# Changes to an antibody Fv against a bacterial chorismate mutase

Target, bacterial chorismate mutase: MAVNCESLEHVREQIDGLDRQIISLLAERGVYVSQAARFKKDSNAVRAPQRVEQVINKVRGLADELGANPEVAEAVYRAMIAGFIQQELAEHSALTR

Starting Fv: VH: EVKLEESGAELVRPGASVTLSCAASGYDFTKRAIHWVKQPPVGGLEWIGTLSARIDRAAYNQNFKGRATLTADKSSSTAYMELRSLTSEDSAVYYCTRLVFFESPPGSVYTFAYWGQGTSVTVSS VL: DIQMTQSPSSLSASLGGKVTITCQSSQDIRNNVGWYQHKPGKGPRLLIHYSSNLAPDIPSRFSGSGSGRDYSFSISNLEPEDTATYYCLQTLRKPKTFGAGTKLELK

Backbone model:
């Protein structure tokens, strides 16, 4: 729940707490992205452009449901997914060596 | 089973305000937003706005800003819409609705799938 | 705001026939379009989601297609119960916007 802050310092403290939570969730998401590499035949399956658009539609709607800005959510998820695709490609290449 | 049960018909005078309710059941009210849609007697459907019950925040169609207020009571899982400064143009049926995520090939989307029965508002002198 | 231009505004058609209704959006909506049937005294009924996917329990005589800015909806083998007003809806961006509607009457 959002706290009514009385100063910029209070705002920054709240954001710092949220950033810790966001980074923890990114770490957890990364575990499952790494597991997914085992089930993909080639680098095209890793890139999965149609699946990316499905995830974007999902997260935009989730933003609407939970009161986040869907434009912000889409921008963040596109960057995040691109980063995870690079991670997964590196891991997939290592598995096929 | 998801249900959205709306309040009963309203007869009001021009210049007055009215508050409509939408009681939700069959799902976690705080995990879904409630949307409101106007059906005038002549013309098509118009989206009014949405309320996220999780953070108690609303977004409005600009045509309704300043005249509509969306709120919720989490303890009763009920969404409310207040319409102020009513005119005859506000005579309409008002629906509450919520989005559902459809996951199927070739693609996935959120769209409205659960609807209340509608509340008729008549503004007359 | 995304405008949804729906055509035609009204149709008359015969039982067993076929009709087609179109919507053009003012921006690419990436198939974030639903088609709805609306009858007096009832809430709108979802027929098609994601441009072409049938909603649960909707007969296959309803169909949809399109991409980008141009979307179509068709009803084949028209039945008396299909007398209604039909709407497209874009859900990509707020405000969510409907087409102006198409009133279908069977003769």
């Amino acid at each position: 729940m959002a706290v009514n802050c009385e100063s910029l310092e209070h705002v920054r403290e709240q954001i710092d707490g949220l950033d810790r939570q966001i980074i923890s969730l990114l770490a957890e998401r990364g575990v499952y992205v790494s597991q997914a590499a085992r089930f993909k035949k080639d680098s095209n399956a890793v890139r999965a452009p149609q699946r990316v658009e499905q995830v974007i539609n999902k997260v935009r709607g989730l933003a609407d449901e939970l009161g986040a800005n869907p434009e912000v959510a889409e921008a963040v998820y596109r960057a995040m997914i691109a980063g995870f695709i690079q991670q997964e490609l590196a891991e997939h290449s290592a598995l096929t060596r | 089973e998801v249900k959205l049960e709306e309040s009963g018909a309203e007869l009001v005078r021009p210049g007055a305000s009215v508050t409509l309710s939408c009681a939700a059941s069959g799902y976690d009210f705080t995990k879904r937003a409630i949307h409101w849609v106007k059906q005038p007697p002549v013309g098509g459907l118009e989206w009014i706005g949405t309320l996220s019950a999780r953070i108690d925040r609303a977004a409005y169609n600009q045509n309704f800003k300043g005249r509509a207020t969306l709120t919720a009571d989490k303890s009763s899982s009920t969404a409310y819409m207040e319409l102020r400064s009513l005119t005859s143009e506000d005579s309409a049926v008002y629906y509450c609705t919520r989005l559902v995520f459809f996951e199927s090939p070739p693609g996935s989307v959120y769209t409205f799938a659960y609807w209340g029965q509608g509340t008729s508002v008549t503004v007359s002198s | 705001d995304i405008q949804m231009t729906q055509s035609p505004s009204s149709l008359s058609a015969s039982l067993g026939g076929k009709v087609t209704i179109t919507c053009q959006s003012s921006q690419d909506i990436r198939n974030n379009v639903g088609w709805y049937q609306h009858k007096p005294g009832k809430g709108p009924r979802l027929l098609i989601h994601y441009s072409s996917n049938l909603a649960p329990d909707i007969p296959s005589r309803f169909s949809g297609s399109g991409s980008g800015r141009d979307y179509s909806f068709s009803i084949s083998n028209l039945e008396p119960e299909d007398t209604a007003t039909y709407y497209c809806l874009q859900t990509l961006r707020k405000p969510k916007t409907f087409g102006a509607g198409t009133k279908l009457e069977l003769k």

The site was a mostly helical, highly charged surface running from Gln50 to Arg78, with a loop at Gly67. In the starting design, VH met Asn57, Lys58, Gly61 and the stretch from Glu65 to Gly67. VL formed salt bridges with Asp64, Glu71 and Glu74, while bringing positive charge close to Arg60 and Arg78.

Nothing was measured in the lab: every structure and outcome was computed. Numbering runs sequentially along each chain and follows no antibody scheme. Binder residues carry VH or VL; unlabelled residues are the target's. Each step was made on the incumbent, the best design so far, and compared with it.

## Step 1: VH Arg54Asn + VH Arg57Ser + VH Ser108Asn

With these three changes, predicted binding improved. In CDR-H3, VH Asn108 kept the serine's backbone hydrogen bond to Asn57, and its longer amide side chain also lay against Gln54 and bonded to that residue's backbone. In CDR-H2, VH Asn54 preserved the arginine's contacts with Leu66, and VH position 57 still only grazed Gly67. VH Arg32 gained a salt bridge with Glu65. The added reach may have helped, though no change was isolated. All three were carried into the new incumbent.

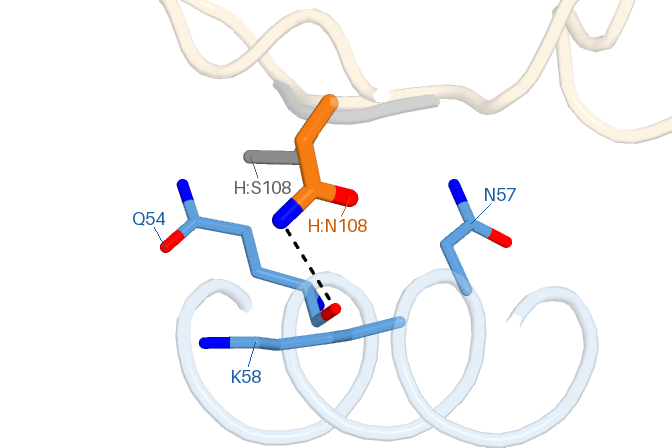
VH Ser108Asn with Gln54, Asn57 and Lys58; in the close-ups, old side chains are gray, new ones orange and target residues blue. Only one of the repeated predictions is pictured each time, with dashes for its possible hydrogen bonds; a bond that most other predictions lack is treated as absent in the text.

## Step 2: VH Phe101His + VL Asn32His

Binding was modelled for this pair, and the changes helped. VH His101 rested against Lys58 as the phenylalanine had, while VL position 32 remained marginal to Asn57. The differences lay elsewhere: VH Gly107 took over the backbone bond to Asn57, VH Asn108 bonded backbone to backbone with Lys58, and VH Leu99 met Glu65. VH Ser52 lost its bond to Leu66. CDR-H3 may have settled better along the helix. Both histidines joined the incumbent.

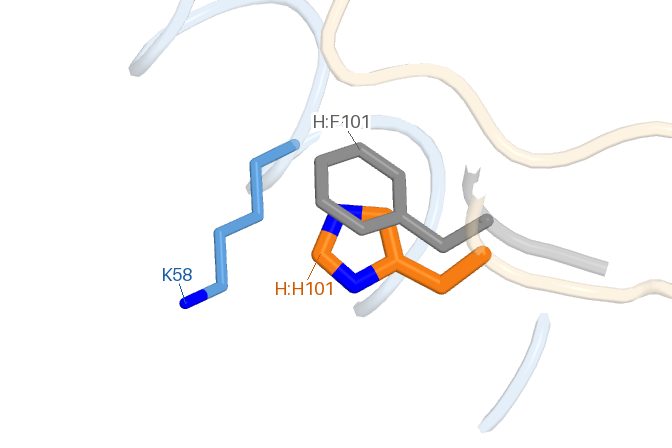
VH Phe101His beside Lys58.

## Step 3: VH Ala33Leu + VH Asn108Trp + VH Tyr110His

This form was predicted to grip the target far less tightly. VH Ala33 in CDR-H1 had sat against Glu65, VH Asn108 against Gln54, and VH Tyr110 across Lys58, Gly61, Leu62 and Glu65. No reliable placement emerged, so there were no new contacts to explain the loss. The incumbent stayed.

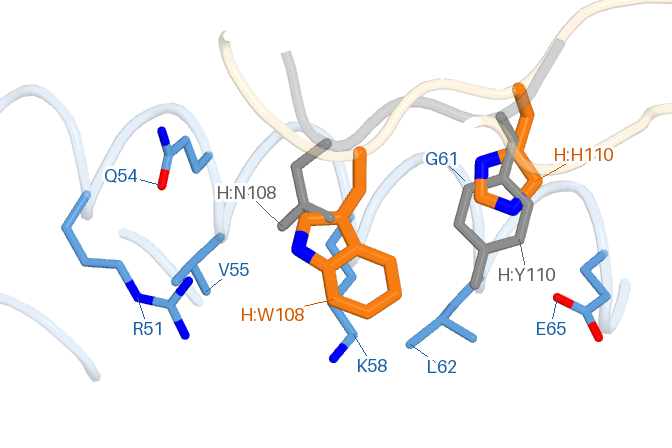
VH Tyr110His + VH Asn108Trp with Gln54, Lys58, Leu62 and Glu65.

## Step 4: VH Arg32Tyr + VL Tyr50Arg

Computed binding went down sharply with this pair. VH Tyr32 still touched Glu65, but a neutral ring could not replace the salt bridge. VL position 50, in CDR-L2, went from brushing Asn57 to no lasting contact. CDR-H3 also lost hydrogen bonds to Asn57 and Gln54, so the missing charge was probably only part of the cost. Neither change was kept.

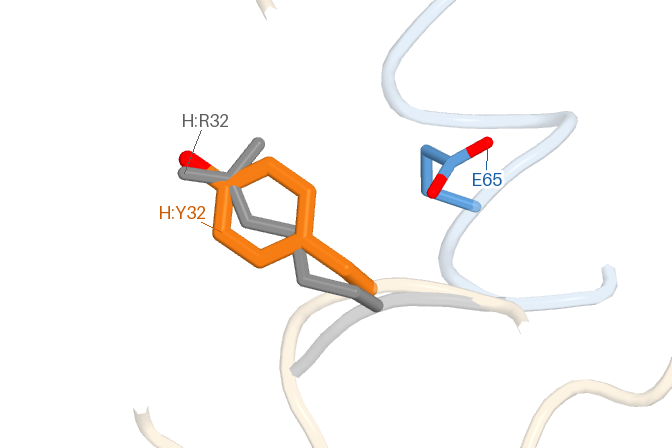
VH Arg32Tyr beside Glu65.

## Step 5: VH Ser52Phe + VL Leu92Glu

Here predicted binding worsened. The VH Ser52 hydroxyl had bonded to the backbones of Glu65 and Gly67; phenylalanine covered that stretch without those bonds, and VH Arg32 lost Glu65. In CDR-L3, VL Glu92 retained the backbone bond to Arg60 but gave up the leucine's packing, and no salt bridge formed despite the opposite charges. The incumbent stood.

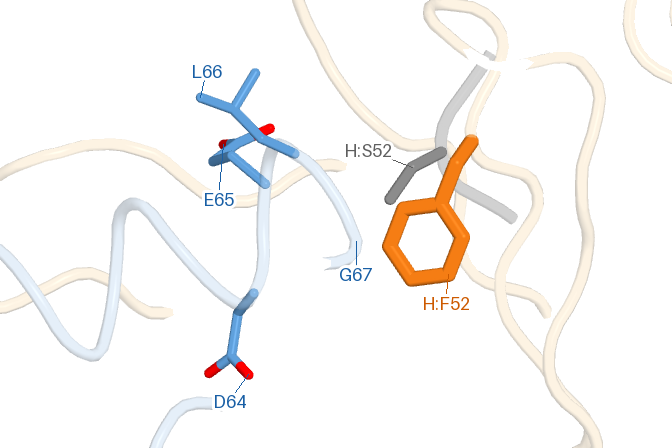
VH Ser52Phe with Asp64, Glu65, Leu66 and Gly67.

## Step 6: VH Gly107Ser + VH Tyr110Asp + VL Tyr50Leu

When modelled, these changes hurt binding badly. VH Asp110 held none of the tyrosine's contacts, plausibly because it was short and shared the charge of Glu65. VH Ser107 lost the glycine's bond to Asn57, and VH Asn108 lost its bonds to Gln54 and Lys58. VL Leu50 stayed peripheral. The set was dropped.

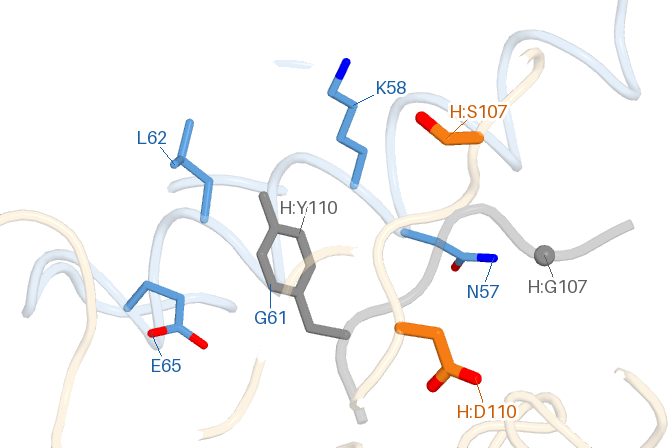
VH Tyr110Asp + VH Gly107Ser with Asn57, Lys58, Gly61, Leu62 and Glu65.

## Step 7: VH Gly107Arg + VL Arg30Leu + VL Leu92Ile

The resulting Fv had a much weaker predicted grip. VL Leu30, in CDR-L1, removed the like-charge approach to Arg60 and Arg78, but also the salt bridge with Glu74. VL Ile92 kept only its backbone bond to Arg60. VH Arg107 lost the bond to Asn57 and its neighbours' contacts thinned, suggesting that this turn suited a flexible glycine. None was retained.

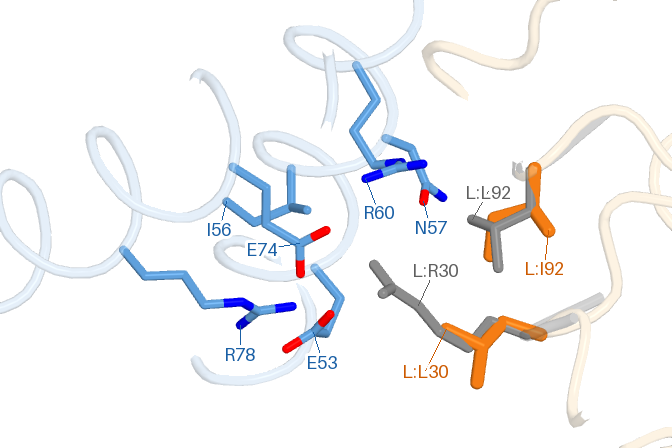
VL Arg30Leu + VL Leu92Ile with Asn57, Arg60, Glu74 and Arg78.

## Step 8: VH Asn54Asp + VH Gly107Phe + VL Leu92Val

Expected binding fell steeply with this trio. The original residues had hydrogen-bonded to Leu66, Asn57 and Arg60, respectively. The variant could not be positioned with confidence, leaving the cause unresolved, although a bulky ring might again have disturbed the glycine turn. The incumbent remained.

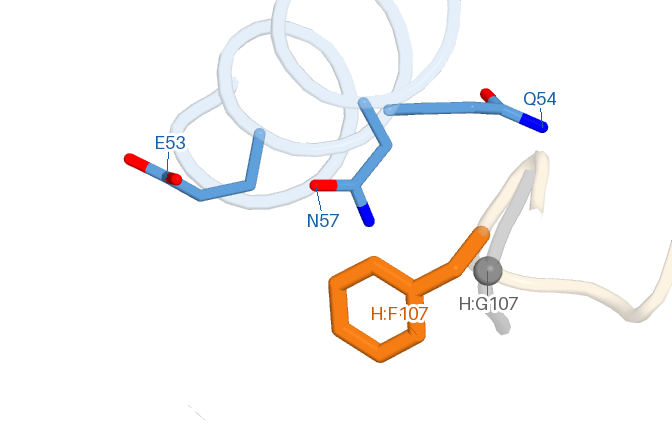
VH Gly107Phe with Glu53, Gln54 and Asn57.

## Step 9: VH Ala33Arg + VH Leu99Phe

For this pair, computed binding worsened. VH Arg33 kept the alanine's contacts and added bonds to the Asp64 and Glu65 backbones, while VH Phe99 packed against Asp64 instead of Glu65. However, VH Ser52 lost its hold on Glu65, Leu66 and Gly67. The larger side chains may have displaced CDR-H2. Both were discarded.

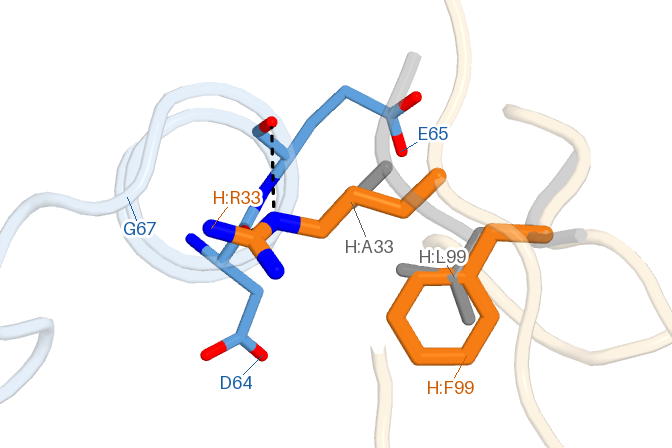
VH Ala33Arg + VH Leu99Phe with Asp64, Glu65 and Gly67.

## Step 10: VH Asn54Leu + VH Tyr110Leu + VL Tyr50Lys

Evaluation of these changes predicted that they hurt binding greatly. VH Leu110 still met Gly61 and Glu65 but missed Lys58 and Leu62, suggesting that hydrophobicity could not stand in for the ring's breadth. VH Leu54 lost the bond to Leu66, VH Ser52 traded its bonds to Glu65 and Gly67 for one to Leu66, and VL Lys50 only skimmed Asn57. The incumbent held.

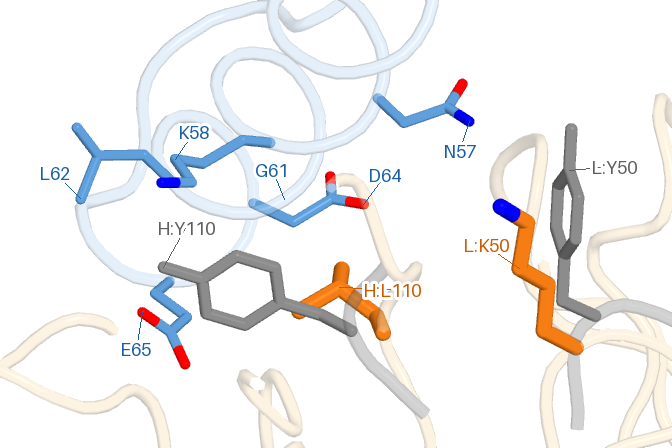
VH Tyr110Leu + VL Tyr50Lys with Asn57, Lys58, Gly61, Leu62 and Glu65.

## Step 11: VH Arg32His + VH Tyr110Arg + VL Thr91Ser

This version was expected to grip less tightly. The salt bridge with Glu65 passed from VH position 32, now hydrogen-bonded there, to VH Arg110, which lacked the tyrosine's contacts with Lys58 and Leu62. VL Ser91 lost the threonine's faint touch on Asp64. Relocating the charge apparently did not make up for the reduced coverage. Nothing was carried forward.

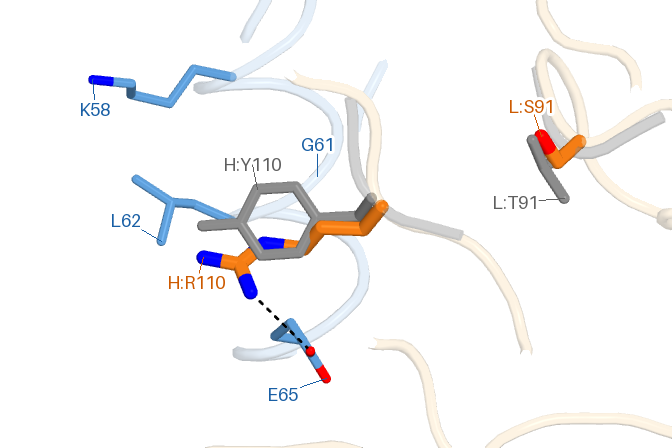
VH Tyr110Arg + VL Thr91Ser with Lys58, Gly61, Leu62 and Glu65.

## Step 12: VL Arg30His + VL Leu92Phe

Modelled binding went down with these two changes. VL Phe92 preserved both the packing and the backbone bond at Arg60, whereas VL His30 had no persistent contact. Like-charge approaches eased and VL His32 bonded to Asn57, so the lost Glu74 salt bridge seemed the likelier cause. The pair was set aside.

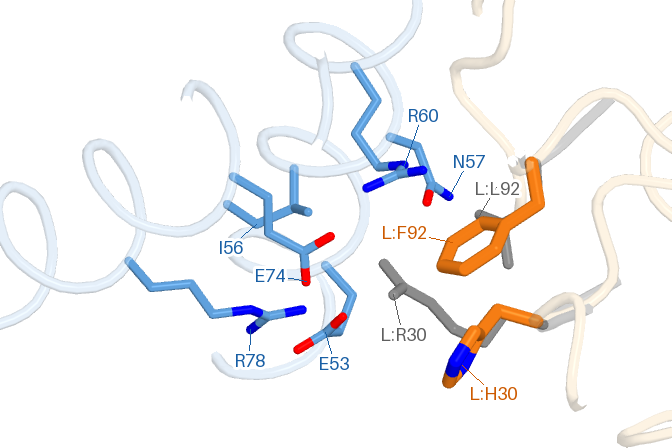
VL Arg30His + VL Leu92Phe with Asn57, Arg60, Glu74 and Arg78.

## Step 13: VH Ser57Leu + VL Arg30Ile

In this case, predicted binding worsened greatly. VH Ser57 had been at the fringe near Gly67, while VL Arg30 had paired with Glu74, which isoleucine cannot do. That fitted steps 7 and 12, but without a dependable bound structure the contacts could not confirm it. The incumbent stayed.

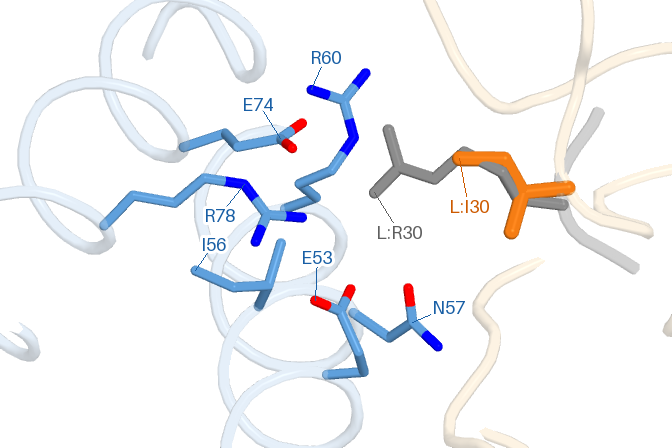
VL Arg30Ile with Arg60, Glu74 and Arg78.

## Step 14: VH Leu99His + VH Asn108Trp + VH Tyr110Asn

Binding was computed for this set, which hurt it severely. VH His99 maintained contact with Glu65, but VH Trp108 exchanged the asparagine's hydrogen bonds and Gln54 contact for packing against Lys58. The small VH Asn110 reached only Gly61. CDR-H2 also shed its bonds to Glu65, Leu66 and Gly67, suggesting a wider loss of fit. None was kept.

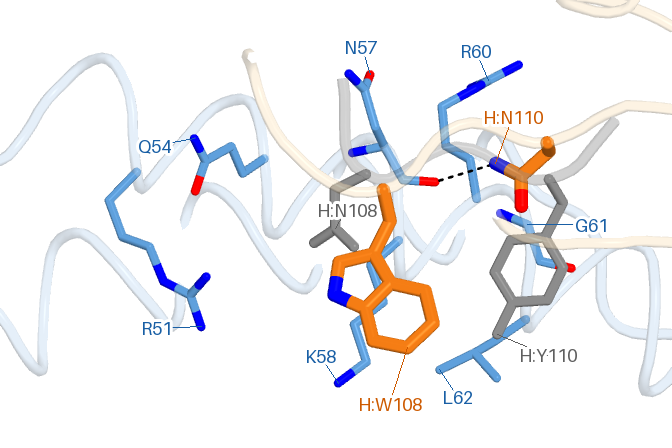
VH Tyr110Asn + VH Asn108Trp with Gln54, Asn57, Lys58, Gly61 and Leu62.

## Step 15: VH Ala33Lys + VH Ile55Phe + VH Tyr110Lys

This form's computed grip was far looser. The changes enlarged the residues against Glu65 and Gly67 and replaced the broad tyrosine ring with a thin, charged chain. No trustworthy arrangement was found, so crowding and lost coverage remained conjectures. The incumbent was retained.

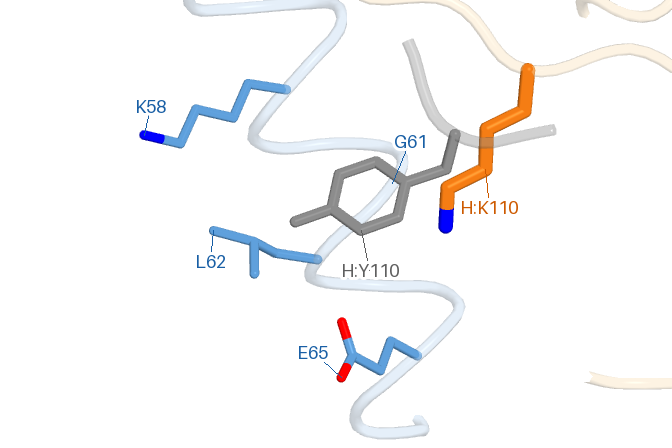
VH Tyr110Lys with Lys58, Gly61, Leu62 and Glu65.

## Step 16: VH Ala33Ser + VH Asn54Trp + VH Tyr110Leu

Predicted binding dropped sharply with these changes. VH Ser33 added bonds to the Asp64 and Glu65 backbones, while VH Trp54 touched Leu66 without bonding to it. As in step 10, VH Leu110 missed Lys58 and Leu62, and VH Asn108 now lost its contacts with Gln54 and Lys58. The extra polar bonds apparently could not offset a loosened CDR-H3. The set was dropped.

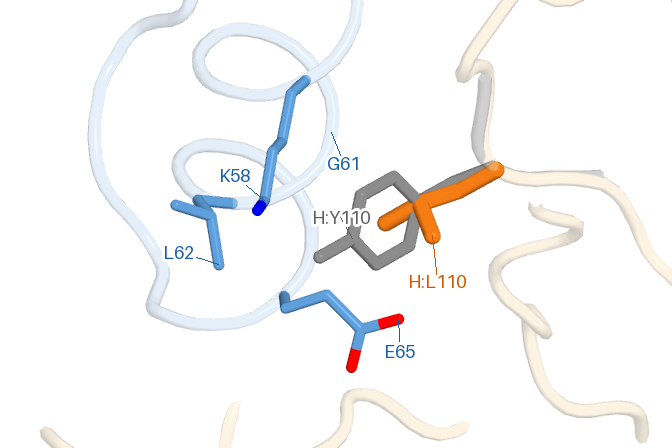
VH Tyr110Leu with Lys58, Gly61, Leu62 and Glu65.

## Step 17: VH Asn54Gly + VH Ile55Val

With this pair, predicted binding held at about the same level. VH Gly54 gave up both the hydrogen bond and the packing at Leu66. VH Val55 left Gly67 and only brushed Leu66. These contacts therefore seemed dispensable, at least when the replacements were small. Without a gain, the incumbent stayed.

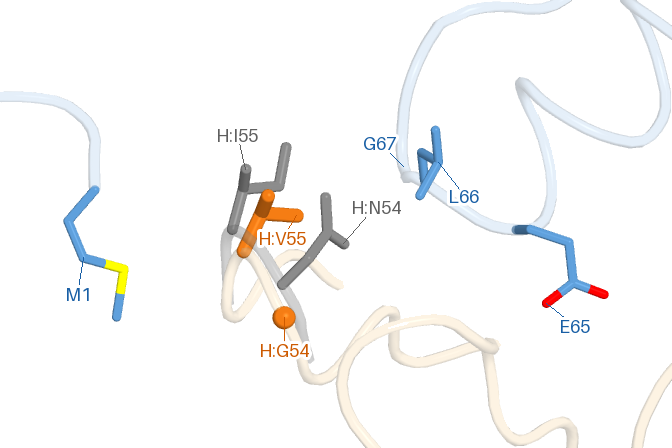
VH Ile55Val + VH Asn54Gly with Glu65, Leu66 and Gly67.

## The resulting design

The best design came from step 2 and carried VH Arg54Asn + VH Arg57Ser + VH Phe101His + VH Ser108Asn + VL Asn32His. It was predicted to bind better than the start, with moderate confidence in the modelled interface.

Its sequence: VH: EVKLEESGAELVRPGASVTLSCAASGYDFTKRAIHWVKQPPVGGLEWIGTLSANIDSAAYNQNFKGRATLTADKSSSTAYMELRSLTSEDSAVYYCTRLVHFESPPGNVYTFAYWGQGTSVTVSS VL: DIQMTQSPSSLSASLGGKVTITCQSSQDIRNHVGWYQHKPGKGPRLLIHYSSNLAPDIPSRFSGSGSGRDYSFSISNLEPEDTATYYCLQTLRKPKTFGAGTKLELK

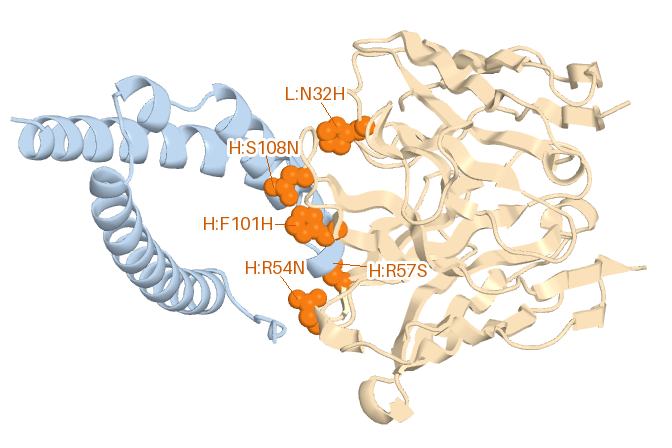
The whole final complex, with the target pale blue, the binder pale orange and side chains that differ from the start as orange spheres.

## What this target wants from a binder

Because every step combined changes, these preferences were inferred from recurring patterns. Along the helix, the predictions favored a broad aromatic residue, VH Tyr110, spanning Lys58, Gly61, Leu62 and Glu65; every variant replacing it fared worse. They also favored flexible VH Gly107 at Asn57 and the amide of VH Asn108 at Gln54.

Around Glu65, they favored positive VH Arg32, small VH Ala33, aliphatic VH Leu99 and the compact hydroxyl of VH Ser52 for the target's exposed backbone. VH positions 54 and 55 tolerated smaller residues.

On VL, they favored Arg30 for the target's Glu74, despite nearby positive charges, and VL Leu92 against Arg60. VL Arg93 paired with Glu71, and VL Lys94 and VL Lys96 with Asp64, though these were never varied.

The predictions argued against adding bulk around Glu65 to Gly67, placing a side chain at VH position 107, removing the arginines' salt bridges, or trading the tyrosine's coverage for new polar contacts.